Mutating a minibinder against a TetR family regulator

The target is a TetR family transcriptional regulator from Lactobacillaceae: MPTQTFENLTESKQDLVRQALLEEFSKHNLADAQVARIVKSARIARGAFYKYFADLTDAYRYLYQYAMNDLHDTRIRAHRLLTAQEYVDQVTTFLEQVSASPYQELIQRHYAVNEALLHTQVVPRLRPASAVEWAVMVLVHETIREALWQPQERSEATQRLAEALTSLLARGD

The starting design is a 75-residue minibinder: SPAPFPSLFLFWLMYQFADNPEEALRFLKKKFGISDDNPEVKELQALLDSGDKSDETLDAFWAIFRRLAQEVEEQ

Computed backbone of the complex, before any changes:
């Protein structure tokens, strides 16, 4: 969570800091990130970094949430029960948006490596409304991970998701 | 009939903020410009202010959060 000091910066200054974070976390896993590279790229003092963020993990969470917020511009309106195909379409659209964005490497690293570092102390982790919803959440999440890690396998990963969700959601009602 | 399943974005919110419901509410309010006068925001904030971290309270929080997020996403 960024501090109020960061939030009070001009958008131009926030963008400079965000671009420095994006460069660092696109090129390096969270465990290997260095404040020194970030502050050099953003042209800020090391002390200023700690006025904005508690630590590298805080800065990473901010940047990742910012990137995911920026990518959220297309939605299937959920006025009804979503079908297997609708989930596959949302996943496919998200993967295409990621690929067309400056965030591809950031998000690829998130699913591959960095996410595990952020959730090691969460109990419970998820609160789905049902076991079926939990299964959908898990299958969607893992499909995204596989497709980002091995882009050449995206079609096969999304096809497997379609088959799994069709079977899972075909239980009646 | 069954309740609507969450969108991919709502799944991401629940996954990302699973251990930080206060941050989840702050994120959602900022993204959609939701007023603090919104009745569901008030209810969510009251659950946060209780300090009660029981499964019952967290389940109630996320049920209301899900409903709010789906409503604002449809706008």
């Amino acid at each position: 969570m960024p501090t109020q000091t960061f939030e009070n910066l001009t958008e131009s200054k926030q963008d400079l800091v965000r671009q420095a974070l994006l460069e660092e976390f696109s090129k390096h896993n969270l465990a290997d990130a260095q404040v020194a590279r970030i502050v050099k790229s953003a042209r800020i003092a090391r002390g200023a970094f700690y006025k904005y963020f508690a630590d590298l993990t805080d800065a990473y969470r901010y940047l990742y949430q910012y990137a995911m917020n920026d990518l959220h511009d297309t939605r299937i309106r959920a006025h009804r029960l979503l079908t297997a195909q609708e989930y596959v379409d949302q996943v496919t659209t998200f993967l295409e948006q990621v690929s067309a964005s400056p965030y591809q490497e950031l998000i690829q690293r998130h699913y591959a490596v960095n996410e595990a570092l952020l959730h090691t102390q969460v109990v419970p982790r998820l609160r789905p409304a049902s076991a079926v919803e939990w299964a959908v959440m898990v299958l969607v999440h893992e499909t995204i991970r596989e497709a980002l890690w091995q882009p050449q396998e995206r079609s096969e990963a999304t096809q497997r998701l379609a088959e799994a969700l069709t079977s899972l959601l075909a239980r009646g009602d | 009939s069954p309740a609507p399943f969450p969108s991919l974005f709502l799944f991401w919110l629940m996954y990302q903020f699973a251990d930080n419901p206060e941050e989840a509410l702050r994120f959602l309010k900022k993204k959609f410009g939701i007023s603090d006068d919104n009745p569901e925001v008030k209810e969510l904030q009251a659950l946060l202010d209780s300090g009660d971290k029981s499964d019952e309270t967290l389940d109630a929080f996320w049920a209301i959060f899900r409903r709010l997020a789906q409503e604002v996403e449809e706008q």

The binder lays its first helix across a mostly helical site. On one side its Leu8 and Phe11 meet a hydrophobic target patch that includes Tyr87, Val91, Phe94, Val136 and Met137. On the other, its Trp12, Gln16 and Phe17 gather around target Gln65. The binder's second helix reaches target Arg61, Asn69 and His72, and its fourth lies against the target loop carrying Arg127.

All structures and binding effects here are computed, and would still need testing at the bench. Every mutation is in the binder, and each mutant is built on and compared with the baseline, the best design up to that point.

Carrying Phe11 to Glu, the modelled complex appears far less stable than the baseline. The phenyl ring sits against target Tyr87, Val136 and Met137, whereas the glutamate mutant cannot be placed on the target with any confidence. The likely reason is that a hydrophobic anchor gives way to a charge that is costly to bury.

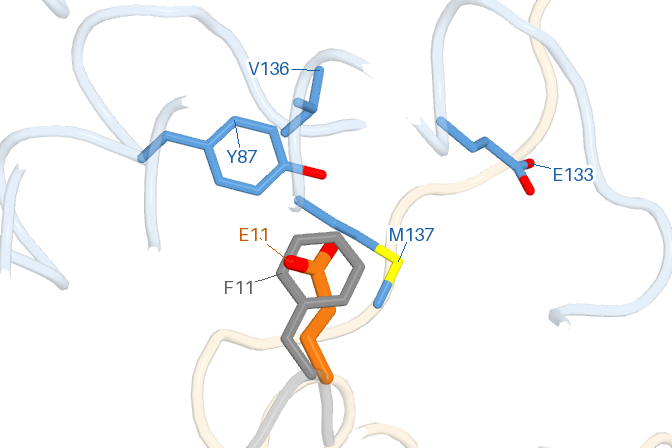
Phe11 to Glu, with the old side chain in gray, the new one in orange, and target Tyr87, Glu133, Val136 and Met137 in blue. In every panel, a dashed line is a polar contact in that particular model; the description keeps to bonds found in a majority of the models.

Predicted binding by the Gln16 to Glu mutant surpasses that of the baseline. Glutamine rests against target Tyr64 and Gln65; glutamate keeps the tyrosine contact and forms a hydrogen bond to Gln65. The shape is nearly the same, so the gain probably comes from the carboxylate, a good acceptor whose charge may also suit nearby target Arg61. Glu16 is carried forward.

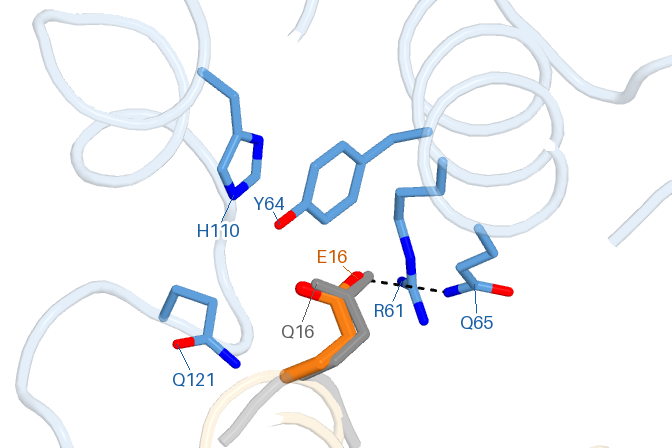
Gln16 to Glu beside target Arg61, Tyr64 and Gln65.

Next come Pro6 to His, Ala18 to Tyr and Asp19 to Leu together: predicted binding worsens. All three are loop residues. Pro6 makes a backbone hydrogen bond to target Tyr87 and leans on Glu133, but histidine only grazes them. Tyr18 and Leu19 turn faint contacts into fuller ones around target His119 and Pro124. The loss at position 6 may outweigh that added packing, though the mutations cannot be separated.

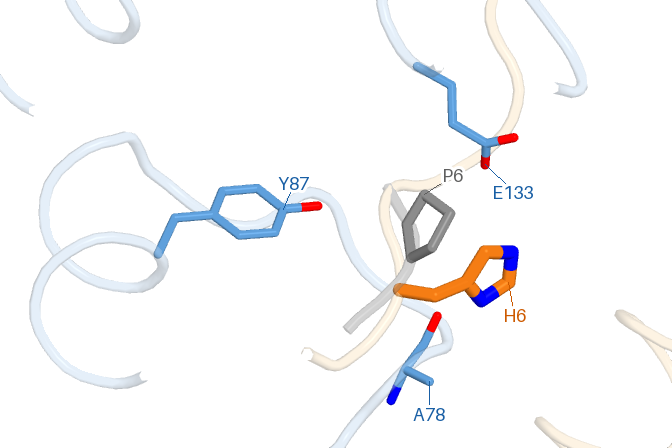
Pro6 to His near target Ala78, Tyr87 and Glu133.

Engagement of the target by the Trp62 to Gln mutant is predicted to stay about the same. In the fourth helix, tryptophan lies against target Arg127; glutamine does too, and adds a hydrogen bond to its backbone. Binder Ala18 gains backbone hydrogen bonds to the same loop, while binder Asp55 loses its salt bridge there. Gains and losses seem to cancel, and Trp62 stays.

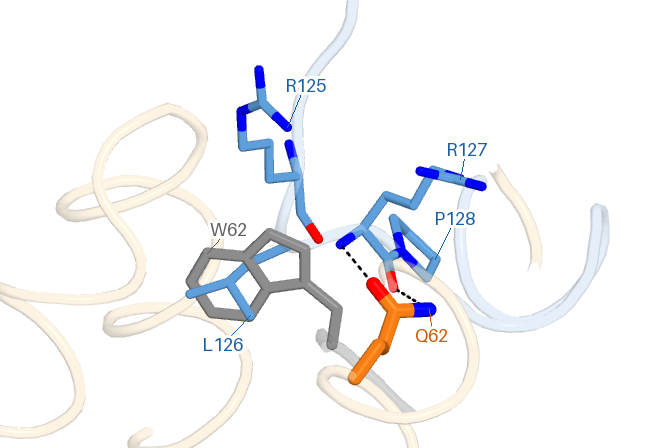
Trp62 to Gln along the target loop from Arg125 to Pro128.

The mutant combining Phe9 to His, Glu23 to Trp and Asp55 to Leu looks, in the model, like a far worse binder than the baseline. His9 keeps the contact with target His72. Trp23 spreads over target Met1, Asp58, Arg61 and Tyr62, where glutamate only brushed Gln65. But Leu55 gives up the salt bridge to target Arg127, and binder Leu8 and Trp12 lose some of their interactions. The bulky new ring may unseat the first helix, although no single mutation can be blamed.

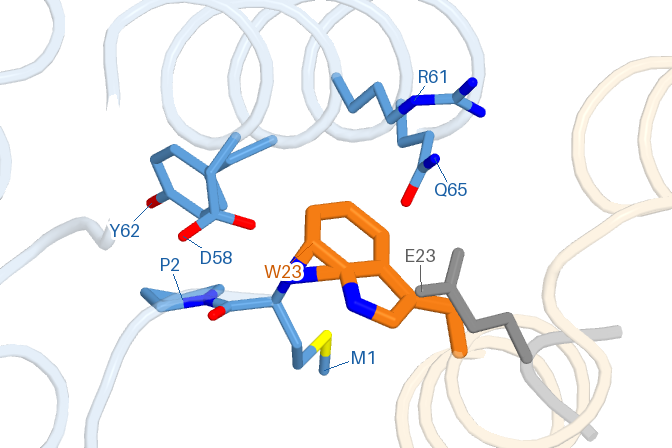
Glu23 to Trp among target Met1, Asp58, Arg61, Tyr62 and Gln65.

With Ala3 to Gly, the computed complex appears about as stable as the baseline. Either residue, out in the N-terminal loop, only skims target Leu81, so the methyl group seems to contribute little. Ala3 is retained.

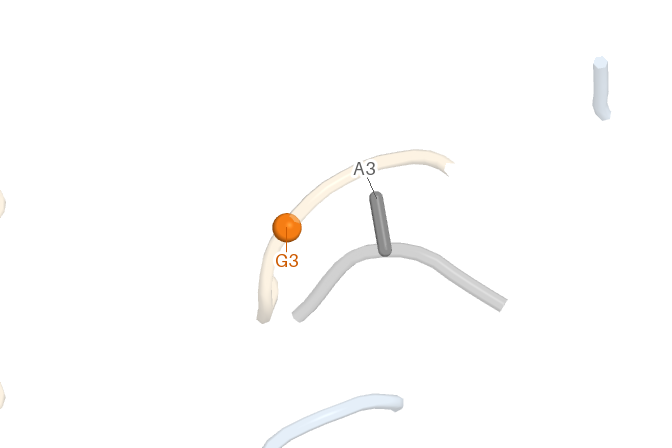
Ala3 to Gly, with no target residue close enough to draw.

Modelled binding by the Phe17 to Val mutant trails far behind that of the baseline. The ring, at the end of the first helix, lies against target Gln65, which valine hardly reaches. The whole binder shifts: its Trp12 loses the hydrogen bond to target Tyr64, and its Glu16 moves near the like charge of target Glu115. Phe17 probably helps seat the helix, a job poorly suited to a short, beta-branched residue.

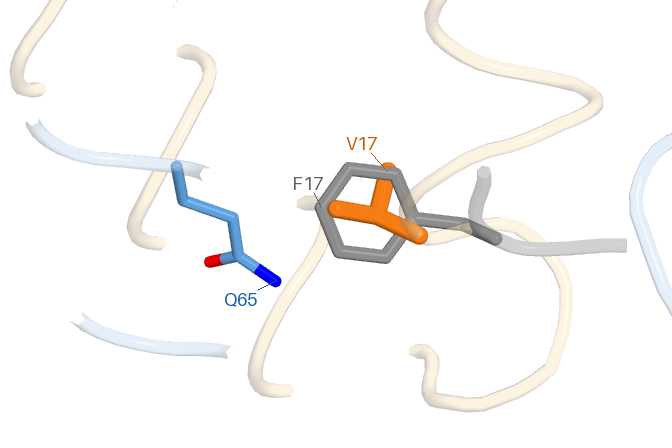
Phe17 to Val next to target Gln65.

Then there are Phe9 to Ala, Ala18 to Ser and Arg66 to Glu in one mutant: predicted binding worsens sharply. In the baseline, Phe9 contacts target His72, Ala18 grazes target Arg125, and Arg66 forms a salt bridge with target Glu133. The mutant has no reliable docked arrangement to inspect. Charge reversal opposite that glutamate is a plausible culprit, but so is losing the ring.

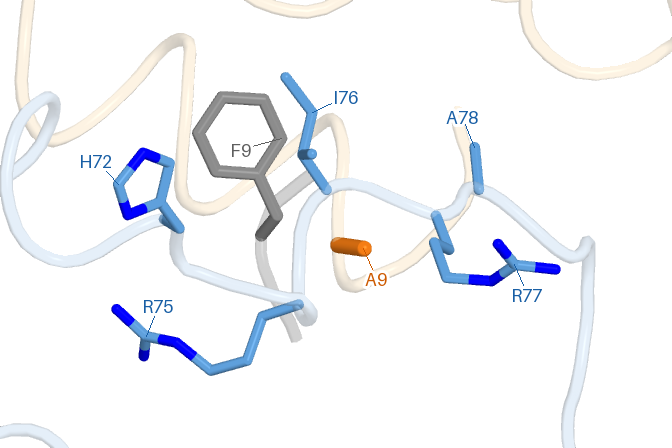
Phe9 to Ala near target His72 and the stretch from Arg75 to Ala78.

Engagement of the target by the Asp19 to Asn mutant is predicted to strengthen. Aspartate, in the loop after the first helix, makes only glancing contact with target His119, Thr120 and Arg125. Asparagine settles against target Val122 and Pro124 and hydrogen bonds to the backbone of Val123 and Arg125. An amide can both donate and accept, which probably suits an exposed backbone. Asn19 joins the baseline.

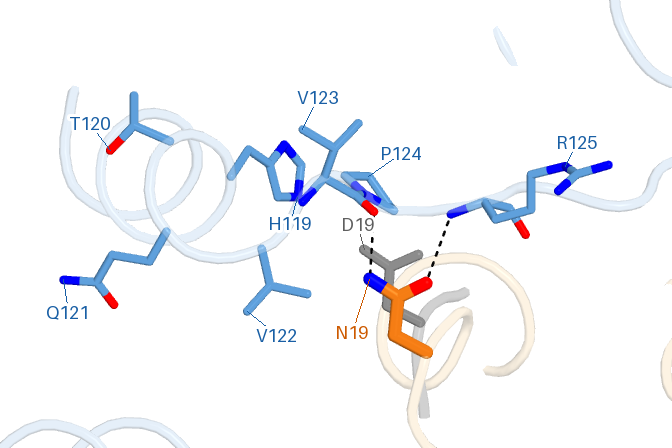
Asp19 to Asn against the target stretch from His119 to Arg125.

The Phe9 to Leu mutant looks like neither a better nor a worse binder in the prediction. Leucine takes over the ring's contact with target His72, and binder Lys31 gains interactions with target His72 and Thr74. This first-helix position apparently need not be aromatic, but the baseline keeps Phe9.

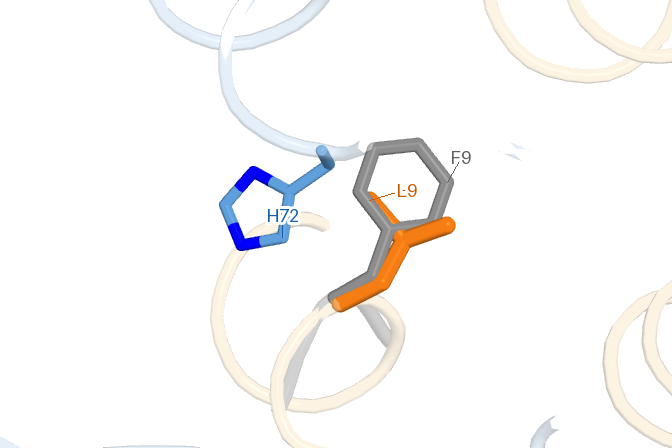
Phe9 to Leu beside target His72.

Carrying Phe5 to Leu, Tyr15 to Arg and Asp59 to Asn, the modelled complex appears more stable than the baseline. Leu5 retains target Tyr87, Glu133 and Leu169 but lets go of Val132. Arg15 lies along target Leu126 and His141 as tyrosine did, without reaching His119. Asn59 replaces a salt bridge to target Arg127 with a hydrogen bond. Elsewhere, binder Lys31 gains a hydrogen bond to the backbone of target His72. These contacts do not readily explain the gain, so the credit belongs to the set, and all three are kept.

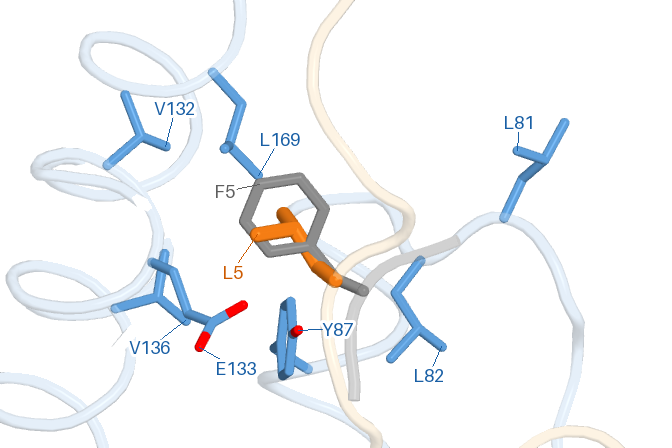
Phe5 to Leu among target Tyr87, Val132, Glu133 and Leu169.

Predicted binding by the Arg26 to Pro mutant resembles that of the baseline. Arginine touches target Met1 from the second helix, while proline has no lasting partner. A contact with a chain terminus is probably worth little, and even proline's usual strain on a helix has no evident effect on the result. Arg26 remains.

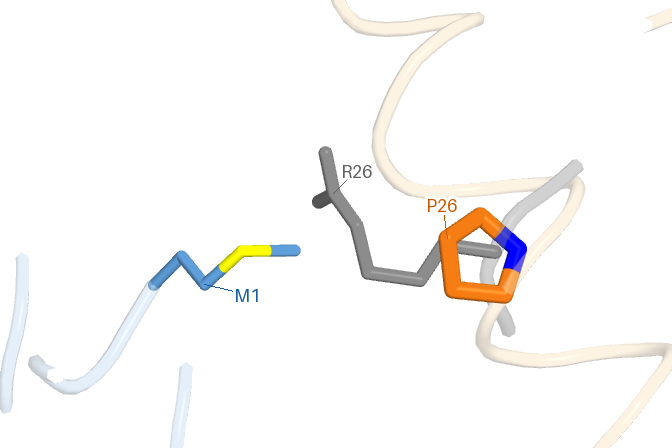
Arg26 to Pro near target Met1.

Now take Arg26 to Gln, Phe27 to Met and Asn59 to His together: computed binding worsens. Gln26 loses target Met1, Met27 keeps target Asn69 but loses Gln65, and His59 touches target Arg127 without the hydrogen bond. Binder Trp12 also loses its hydrogen bond to target Tyr64. Since position 26 tolerated proline, suspicion falls mainly on the other two.

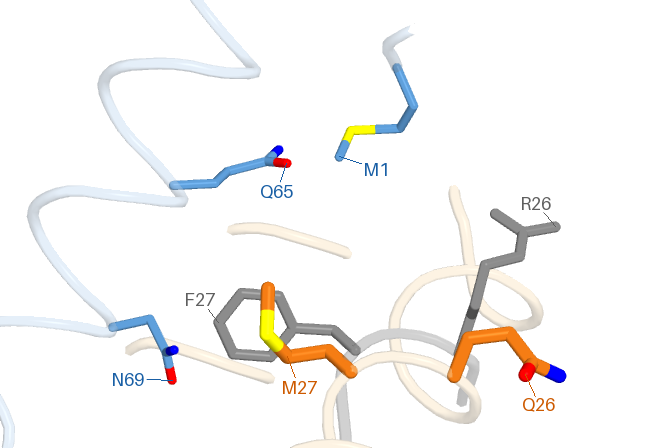
Phe27 to Met and Arg26 to Gln with target Met1, Gln65 and Asn69.

Engagement of the target by the Glu16 to Arg mutant is predicted to fall steeply. Arginine still hydrogen bonds to target Gln65, but it loses the packing on Tyr64 and brings a positive charge close to target Arg61. The salt bridge from binder Glu23 to that arginine goes, as does the hydrogen bond from binder Trp12 to target Tyr64. The order of glutamate over glutamine, with arginine doing badly, suggests that charge matters here.

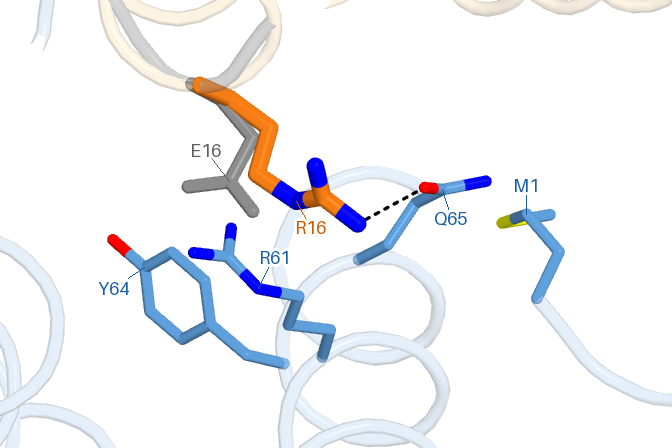
Glu16 to Arg beside target Arg61, Tyr64 and Gln65.

The mutant with Phe11 to Leu, Glu16 to Ile and Glu73 to Gln looks like a worse binder than the baseline in the model. Leu11 touches target Met137 and Val140 but no longer Tyr87, Glu133 or Val136. Ile16 meets target Gln65 and cannot hydrogen bond to it, and position 73 loosens its hold on target Ala78. A smaller anchor and a lost polar contact could both contribute.

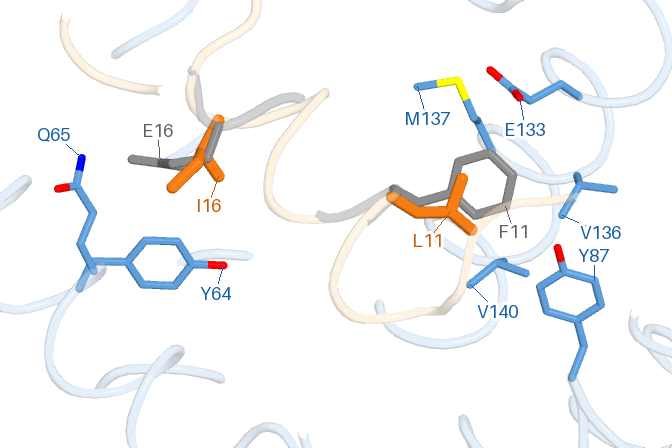
Phe11 to Leu and Glu16 to Ile with target Tyr64, Gln65, Tyr87, Met137 and Val140.

With Arg15 to Gln, Leu58 to Gln and Glu73 to Trp, the computed complex appears less stable than the baseline. Gln15 keeps target Leu126 but trades His141 for Met137, Gln58 stays against target Arg127, and Trp73 moves from target Ala78 to Ile76. Binder Leu5 and Lys31 also lose packing. The cost may be spread over several small losses.

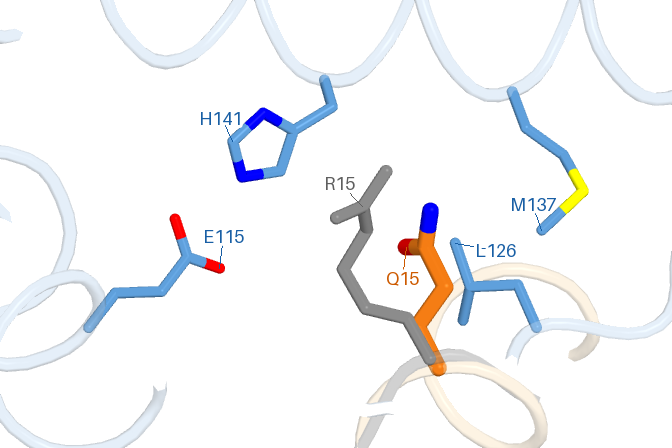
Arg15 to Gln among target Glu115, Leu126, Met137 and His141.

Predicted binding by the Asp55 to Tyr mutant trails that of the baseline. In this background the fourth-helix aspartate forms salt bridges with target Arg125 and Arg127, while tyrosine finds no stable contact. Removing a negative charge beside this basic loop is the likely cause, which also fits the earlier mutant containing Leu55. The Gln62 mutant lost a bridge here without penalty, but it kept the charge and gained hydrogen bonds.

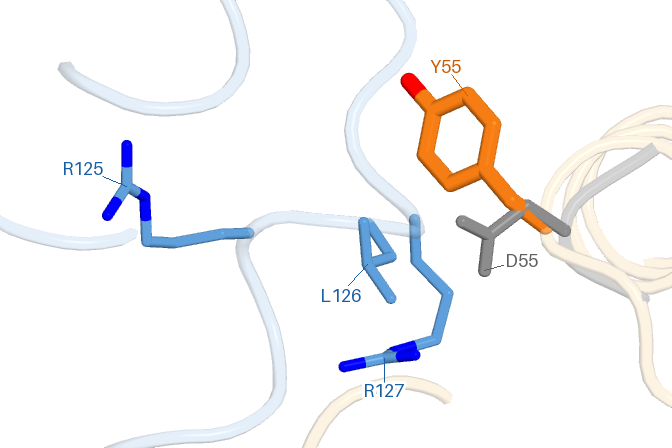
Asp55 to Tyr near target Arg125, Leu126 and Arg127.

The best design overall carries Phe5 to Leu, Tyr15 to Arg, Gln16 to Glu, Asp19 to Asn and Asp59 to Asn. It is predicted to bind far better than the start, through a confidently modelled interface.

Its sequence is: SPAPLPSLFLFWLMREFANNPEEALRFLKKKFGISDDNPEVKELQALLDSGDKSDETLNAFWAIFRRLAQEVEEQ

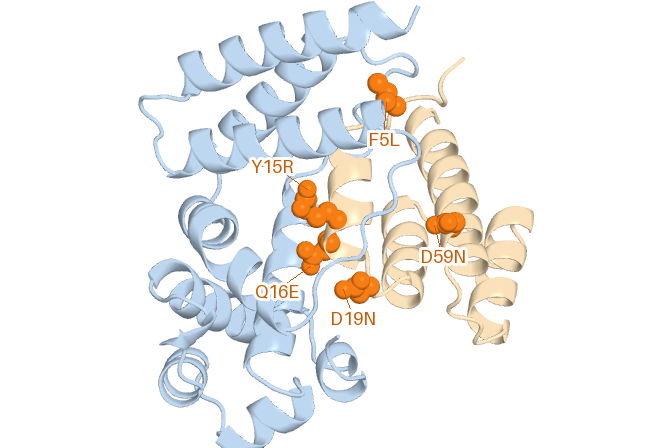
The final complex, with the target in pale blue, the binder in pale orange and the side chains that differ from the start as orange spheres.

What the predictions favor against this target is a well-seated first helix with large hydrophobic side chains. Binder Phe11 covers target Tyr87, Val136 and Met137, and binder Phe17 braces against target Gln65. Binder Leu8 and Trp12 are never mutated, but their contacts erode in several poorer mutants. Around that core, the models prefer an acid at binder position 16, near target Gln65 and Arg61, an amide at 19 for the target loop's backbone, and an acid at 55 facing target Arg125 and Arg127. Binder Leu5, Arg15 and Asn59 are supported only as a group, and the case for keeping Pro6, Phe27 and Arg66 also rests on combined mutants.

Binder positions 3, 9, 26 and 62 each tolerate the single substitution tried. The things to avoid, on these predictions, are a buried charge at 11, a positive charge at 16, a small branched residue at 17 and loss of the acid at 55.